# Shaping a minibinder against glutathione S-transferase

The target is a glutathione S-transferase from the fabids, a group of flowering plants. Its binding site spans several helices and neighbouring loops.

Target sequence: MRNIVTAKDEEARKAMIDQVGEGLALLEGAFSKCSKGKGFFGGDQIGYLDIAFGSYLGWLRALEKMNGVKLMDETKTPGLLKWADSFSSHPAVKDVFPETDKLVEFAKVLAKFKATLPTYQKS

Starting 92-residue minibinder: ETLEETKKALRIIAKLMLQLLEFFAEMFGDPETTPVEPEFEEDFKELLKEAEQADDLSDLQLAVARMVRIWGKFAFKLFRDLAKKKKKKKKK

Co-folded model of the target and the binder:
Amino acid sequence: MRNIVTAKDEEARKAMIDQVGEGLALLEGAFSKCSKGKGFFGGDQIGYLDIAFGSYLGWLRALEKMNGVKLMDETKTPGLLKWADSFSSHPAVKDVFPETDKLVEFAKVLAKFKATLPTYQKS
Amino acid sequence: ETLEETKKALRIIAKLMLQLLEFFAEMFGDPETTPVEPEFEEDFKELLKEAEQADDLSDLQLAVARMVRIWGKFAFKLFRDLAKKKKKKKKK
Repeated sequence: MRNIVTAKDEEARKAMIDQVGEGLALLEGAFSKCSKGKGFFGGDQIGYLDIAFGSYLGWLRALEKMNGVKLMDETKTPGLLKWADSFSSHPAVKDVFPETDKLVEFAKVLAKFKATLPTYQKS
Repeated sequence: ETLEETKKALRIIAKLMLQLLEFFAEMFGDPETTPVEPEFEEDFKELLKEAEQADDLSDLQLAVARMVRIWGKFAFKLFRDLAKKKKKKKKK
């Protein structure tokens, strides 16, 4: 009996995507409570929680694009979806917020370098 | 109460960060040799340890915000540098 390696890899990837989705659903509820109807976790202004989550928002968007999935959408996480637009376009953030396509390209370059650099395979 | 909700939200955000780091480690393979992963992994391990041992929210918020801000600046700088390198390499 032989294992199908691609099926195992796809199941692991799906499980990781599902875990992220579950975490985002929990965060949607926390956002509602922390924001108290305002635009940010900190209320009317960017606070520590906004910086914490916002610091990897671009990578989350890249993950969505690379895997062809929607982790934040209008049905399951409407608050986070609005928040993501407000945060990434905020004057203090927009000039340093990475574009999704550039992050996807960066991830592909890293994967290619890993595959072509045999020193990573040696002690 | 507000402390409880903030700590809960921060824990969710921190766990999501770790899941994202593990995804990139799986995608890029070797936890010892990826040029991006070792610094992030070490920072997040220390952050999780500090969060576990924190006695109040001020210590937790400051530590996490600092580490996340440094991580974000570093990741953004590295991303930008690699994008320029790829564009330059394509011209050669």

Nothing here is measured in a lab: structures and outcomes alike are computed. Each trial makes swaps in the running best binder, initially the starting design.

## Trial 1: L16A, V68A, L78F

Q: With L16A, V68A and L78F, how would the binder fare against the running best?

A: Far worse, by prediction, with no reliable placement on the target. Binder Leu16 lies against target Val20, Gly23, Leu24 and Leu27, a greasy patch that alanine probably underfills. The other two positions start without steady contacts but could affect the binder's fold.

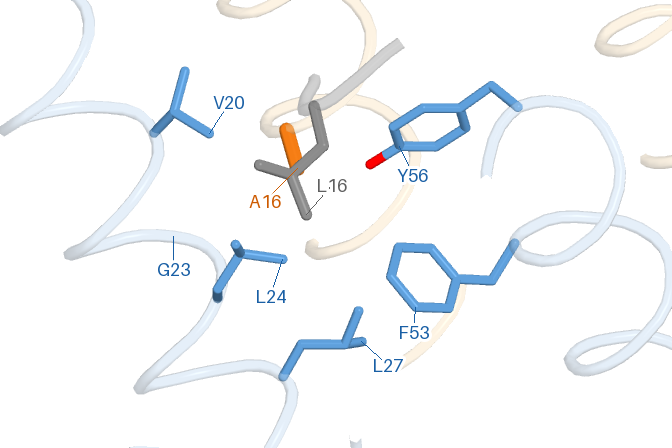
L16A beside target Val20, Leu24 and Leu27, with the old side chain gray, the new orange and target residues blue. Each close-up shows one of several predicted models, with close polar atoms joined by dashes; the description keeps to bonds found in a majority of the models.

## Trial 2: E5R, A9G, F23K

Q: Would E5R, A9G and F23K strengthen the grip?

A: No, the predicted grip is far weaker, and the pose is uncertain. Binder Phe23 touches target Arg13, Met16 and Leu63, so lysine would put a charge near arginine and nonpolar groups. Binder Gly9 may also loosen helix 1 beside target Leu49, and binder Arg5 may repel target Lys33.

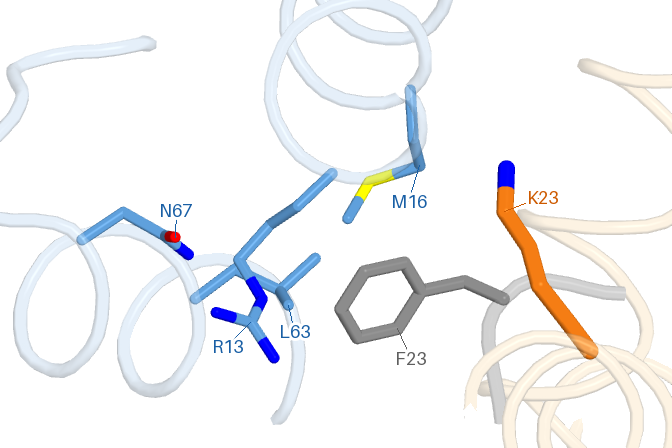
F23K near target Arg13, Met16 and Leu63.

## Trial 3: M17G, E52A

Q: How do M17G and E52A affect the favourability of binding?

A: It is predicted to rise, and both swaps are kept. Binder Met17 rests on target Tyr56, whereas Gly17 hydrogen-bonds to it through the backbone. In helix 2, Ala52 meets target Tyr48, where glutamate had no steady contact. The pose shifts and binder Leu20 reaches target Leu60, so the smaller residues may allow closer seating.

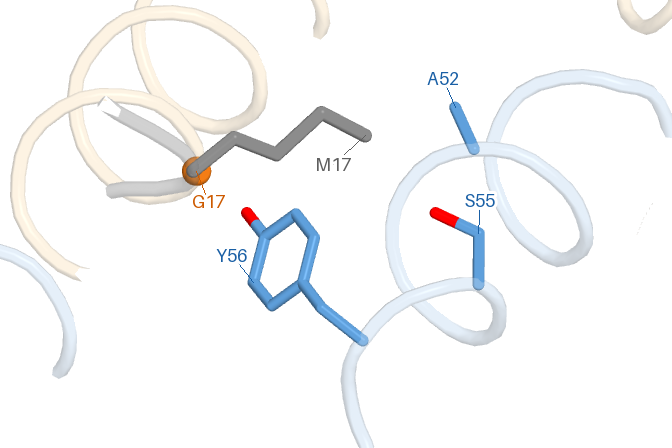
M17G near target Ala52, Ser55 and Tyr56.

## Trial 4: A9W, F28D, F79M

Q: Do A9W, F28D and F79M make a stronger or weaker candidate?

A: Much weaker, as modelled, and no dependable pose emerges. Binder Phe28 covers target Met66, Ala107, Leu110 and Ala111, a nonpolar surface unlikely to suit aspartate. Binder Trp9 may crowd target Leu49, while F79M removes a ring from target Leu110 and Phe113.

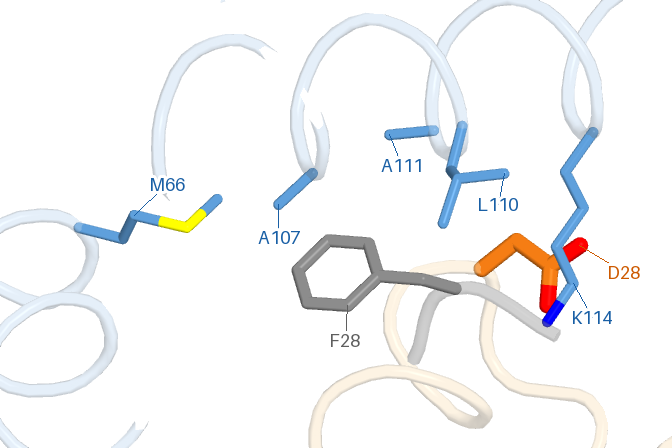
F28D, laid onto the earlier pose, near target Met66, Ala107 and Leu110.

## Trial 5: L82I, K86A

Q: Is binding better after L82I and K86A?

A: No, it is predicted to be worse. In binder helix 3, Ile82 keeps leucine's contacts with target Phe113 and Lys114 but loses Leu117. Binder Lys86 lies along target Phe113 and Leu117, whereas alanine only grazes the latter. Reach seems to matter here.

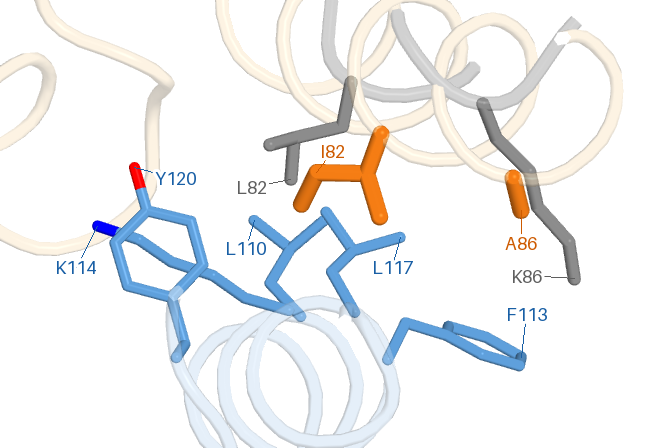
L82I and K86A near target Phe113, Lys114 and Leu117.

## Trial 6: F23K, A75L

Q: Should I prioritize F23K with A75L?

A: No, predicted binding falls sharply. Binder Phe23 touches target Arg13, Met16, Ile17 and Leu63, but lysine retains only Met16. Position 75 of the binder trades target Phe106 for Trp59. Lost nonpolar packing is a plausible cause, though the bulkier leucine may contribute.

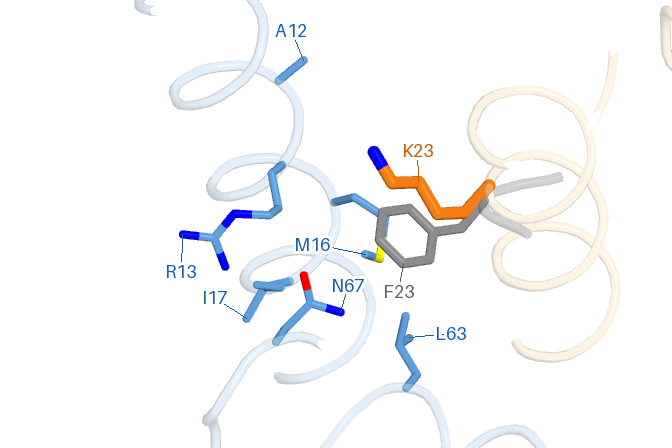
F23K beside target Arg13, Met16, Ile17 and Leu63.

## Trial 7: L47F, V68A, L78I

Q: How would a binder carrying L47F, V68A and L78I compare with the running best?

A: It is expected to fare worse. Binder Phe47 meets target Ile51 just as leucine does. V68A loses a faint touch on target Val96, and L78I lets go of target Leu110, so packing apparently thins without compensation.

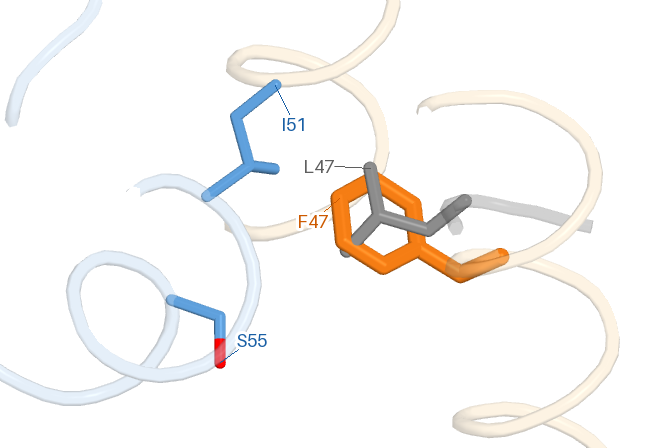
L47F near target Ile51 and Ser55.

## Trial 8: L16W, M67N, W71H

Q: Would L16W, M67N and W71H tighten the hold?

A: No, the modelled hold is far weaker, with no trustworthy pose. Tryptophan may overfill binder Leu16's place by target Gly23. M67N puts a polar group where methionine meets target Gly54, Ser55 and Phe87. W71H shrinks a ring that touches target Tyr56 and Trp59 and hydrogen-bonds to the Ser55 backbone.

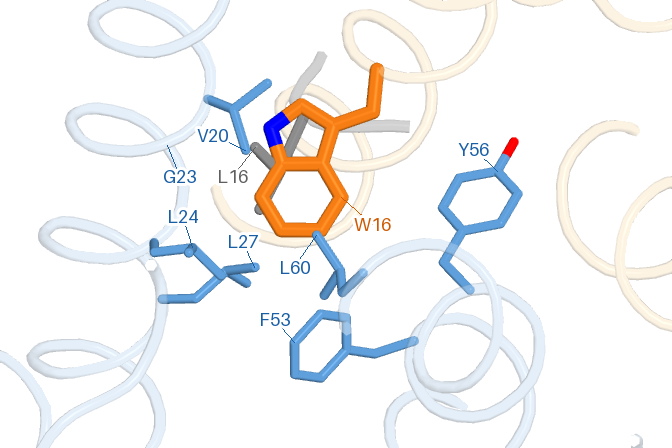
L16W near target Val20, Gly23, Leu27 and Tyr56.

## Trial 9: L10I, L57Y

Q: What do L10I and L57Y do to binding favourability?

A: It goes down in the prediction. Binder Ile10 still touches target Leu49, but Tyr57 loses leucine's contacts with target Pro91 and Ala92. The ring may fit that loop poorly, although neither swap is tested alone.

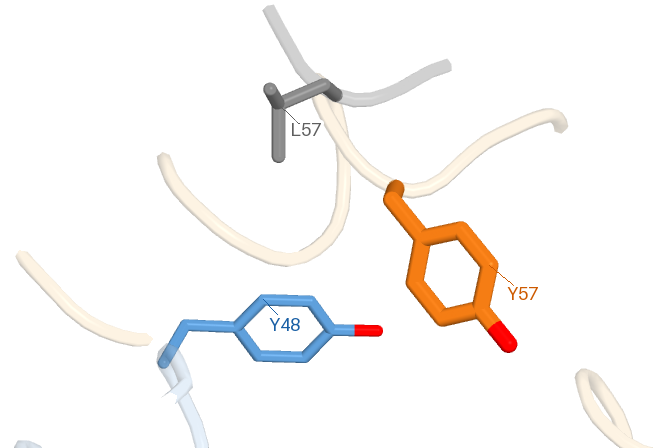
L57Y near target Tyr48, with the old binder laid onto the new pose.

## Trial 10: F24M

Q: Is the F24M variant a stronger or weaker candidate?

A: Stronger, by prediction, and it becomes the running best. Binder Met24 keeps target Trp59 but gives up Leu63, which binder Leu20 now reaches. Binder Phe28 trades target Met66 for Trp59. This lone swap earns the credit, perhaps because flexible methionine lets its neighbours settle.

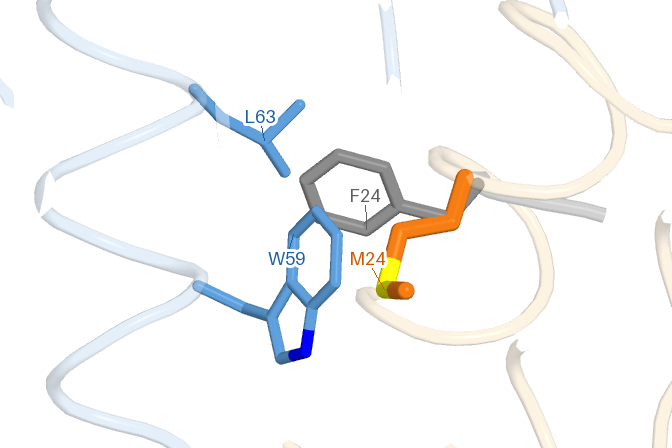
F24M near target Trp59 and Leu63.

## Trial 11: L10E, E22K, M67L

Q: Is binding better after L10E, E22K and M67L, or not?

A: Better, as computed, and all three carry forward. Binder Glu10 preserves the contact with target Leu49 and adds packing and a hydrogen bond to Tyr48, a possible source of the gain. Binder Lys22, like glutamate, only brushes target Met16. Binder Leu67 keeps target Ile51 and Ser55 but drops Gly54 and Phe87.

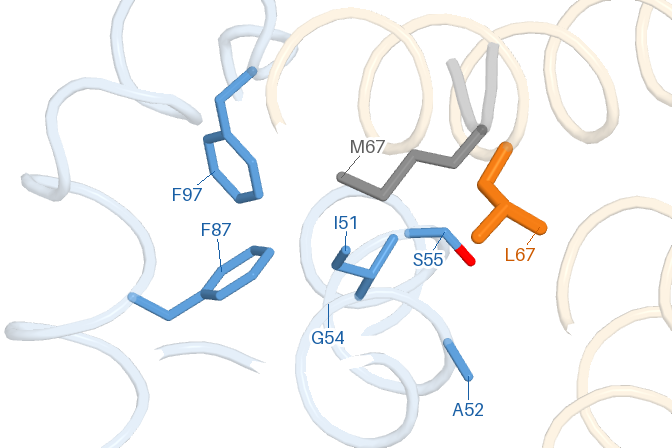
M67L near target Ile51, Gly54, Ser55 and Phe87.

## Trial 12: T6V, L60N, A63S

Q: Does a binder with T6V, L60N and A63S deserve priority?

A: No, expected binding drops steeply. Binder Val6 keeps target Tyr48 and Leu49. L60N trades target Ile46 for Ile51, which binder Ser63 also touches more fully than alanine. Polar groups against isoleucine may be costly, but the contacts hardly explain so large a fall.

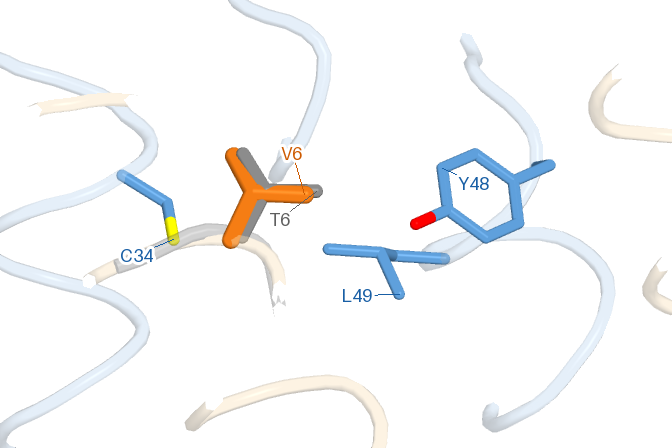
T6V near target Cys34, Tyr48 and Leu49.

## Trial 13: A51L

Q: Were the binder to carry A51L, how would it fare?

A: Worse than the running best, by prediction. Binder Leu51 keeps target Tyr48 and adds Ile51, yet binder Leu20 loses target Trp59 and binder Leu57 loses target Pro91. Extra bulk on helix 2 may lever other contacts apart.

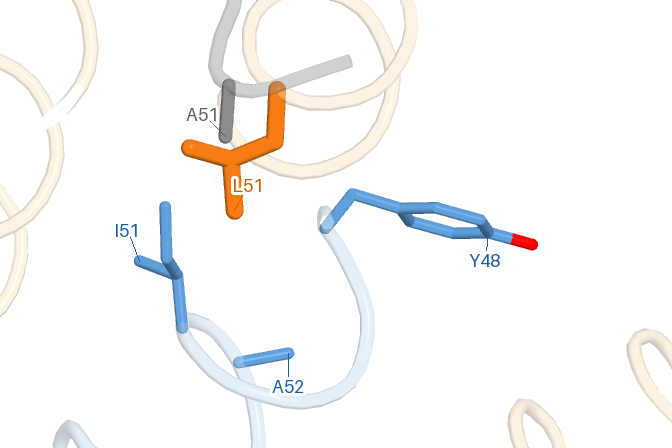
A51L near target Tyr48, Ile51 and Ala52.

## Trial 14: F23K, F44M, F76W

Q: Would F23K, F44M and F76W strengthen the grip?

A: No, the computed grip weakens greatly. Binder Lys23 hydrogen-bonds to target Gln19 but loses Arg13, Ile17 and Leu63. F44M gives up target Ala52, and F76W loses a light touch on target Phe106. Lysine again looks unsuitable, though it is never tried alone.

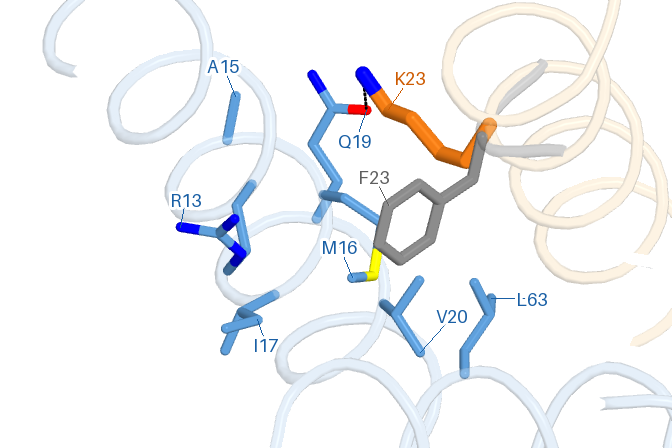
F23K near target Met16, Ile17, Gln19 and Leu63.

## Trial 15: L48F, W71R, K86L

Q: How does binding favourability respond to L48F, W71R and K86L?

A: It is predicted to fall a long way. The pose shifts, and binder Arg71 loses target Trp59 and the hydrogen bond to Ser55. L48F leaves target Tyr48 and Ala52, while K86L leaves target Phe113, Thr116 and Leu117. Any of these losses could matter.

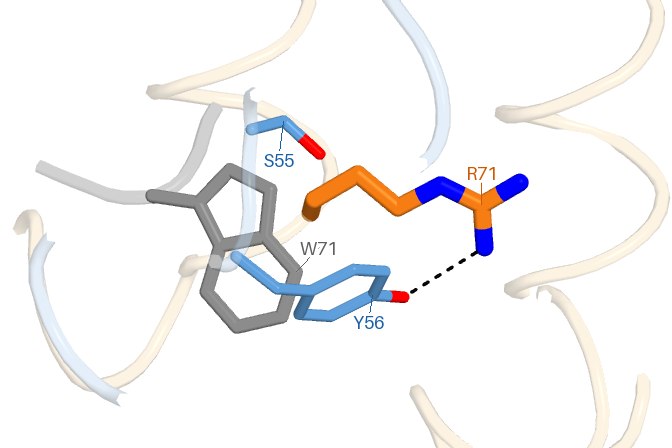
W71R near target Ser55 and Tyr56, with the old binder laid onto the new pose.

## Trial 16: F23I, L48V, K86R

Q: Do F23I, L48V and K86R give a stronger or weaker candidate?

A: Stronger, as modelled, and the swaps are kept. Binder Ile23 holds target Met16, Ile17 and Leu63 but releases Arg13, which now forms a salt bridge with binder Glu26. The smaller nonpolar residue may make room for that pairing. Binder Val48 retains target Tyr48 and Ala52, and binder Arg86 retains target Phe113 and Leu117 without the Thr116 hydrogen bond.

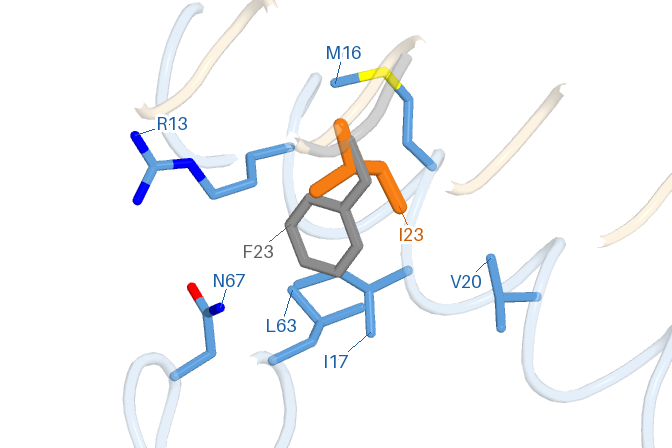
F23I near target Arg13, Met16, Ile17 and Leu63.

## What this target wants

The overall best comes from trial 16 and is predicted to bind far better than the start. It carries L10E, M17G, E22K, F23I, F24M, L48V, E52A, M67L and K86R.

Final sequence: ETLEETKKAERIIAKLGLQLLKIMAEMFGDPETTPVEPEFEEDFKELVKEAAQADDLSDLQLAVARLVRIWGKFAFKLFRDLAKKRKKKKKK

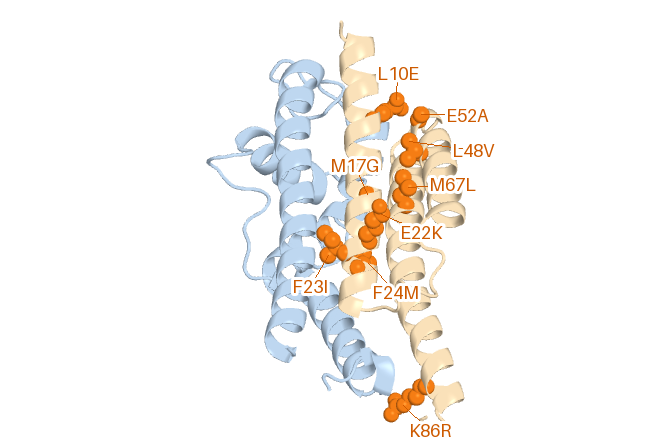
The final complex, with the target pale blue, the binder pale orange and side chains that differ from the start as orange spheres.

The predictions favor a nonpolar face on binder helix 1, where Ile13, Leu16, Leu20, Ile23, Met24 and Phe28 cover a surface including target Leu27, Tyr56, Trp59, Leu63 and Leu110. They also favor small residues at binder positions 17, 51 and 52, and acidic Glu10 and Glu26 facing target Tyr48 and Arg13 respectively.

On helix 3, the favored binder has Leu57 against target Pro91, Leu60 against target Ile46, Trp71 against target Ser55 and Tyr56, and Leu82 and a long Arg86 reaching target Phe113 and Leu117.

The predictions argue against leucine at binder position 51. Less certainly, since the swaps come in groups, they disfavor charge at 23 or 28, large size changes at 16, polar residues at 60 and 63, shorter side chains at 86, and replacing Trp71.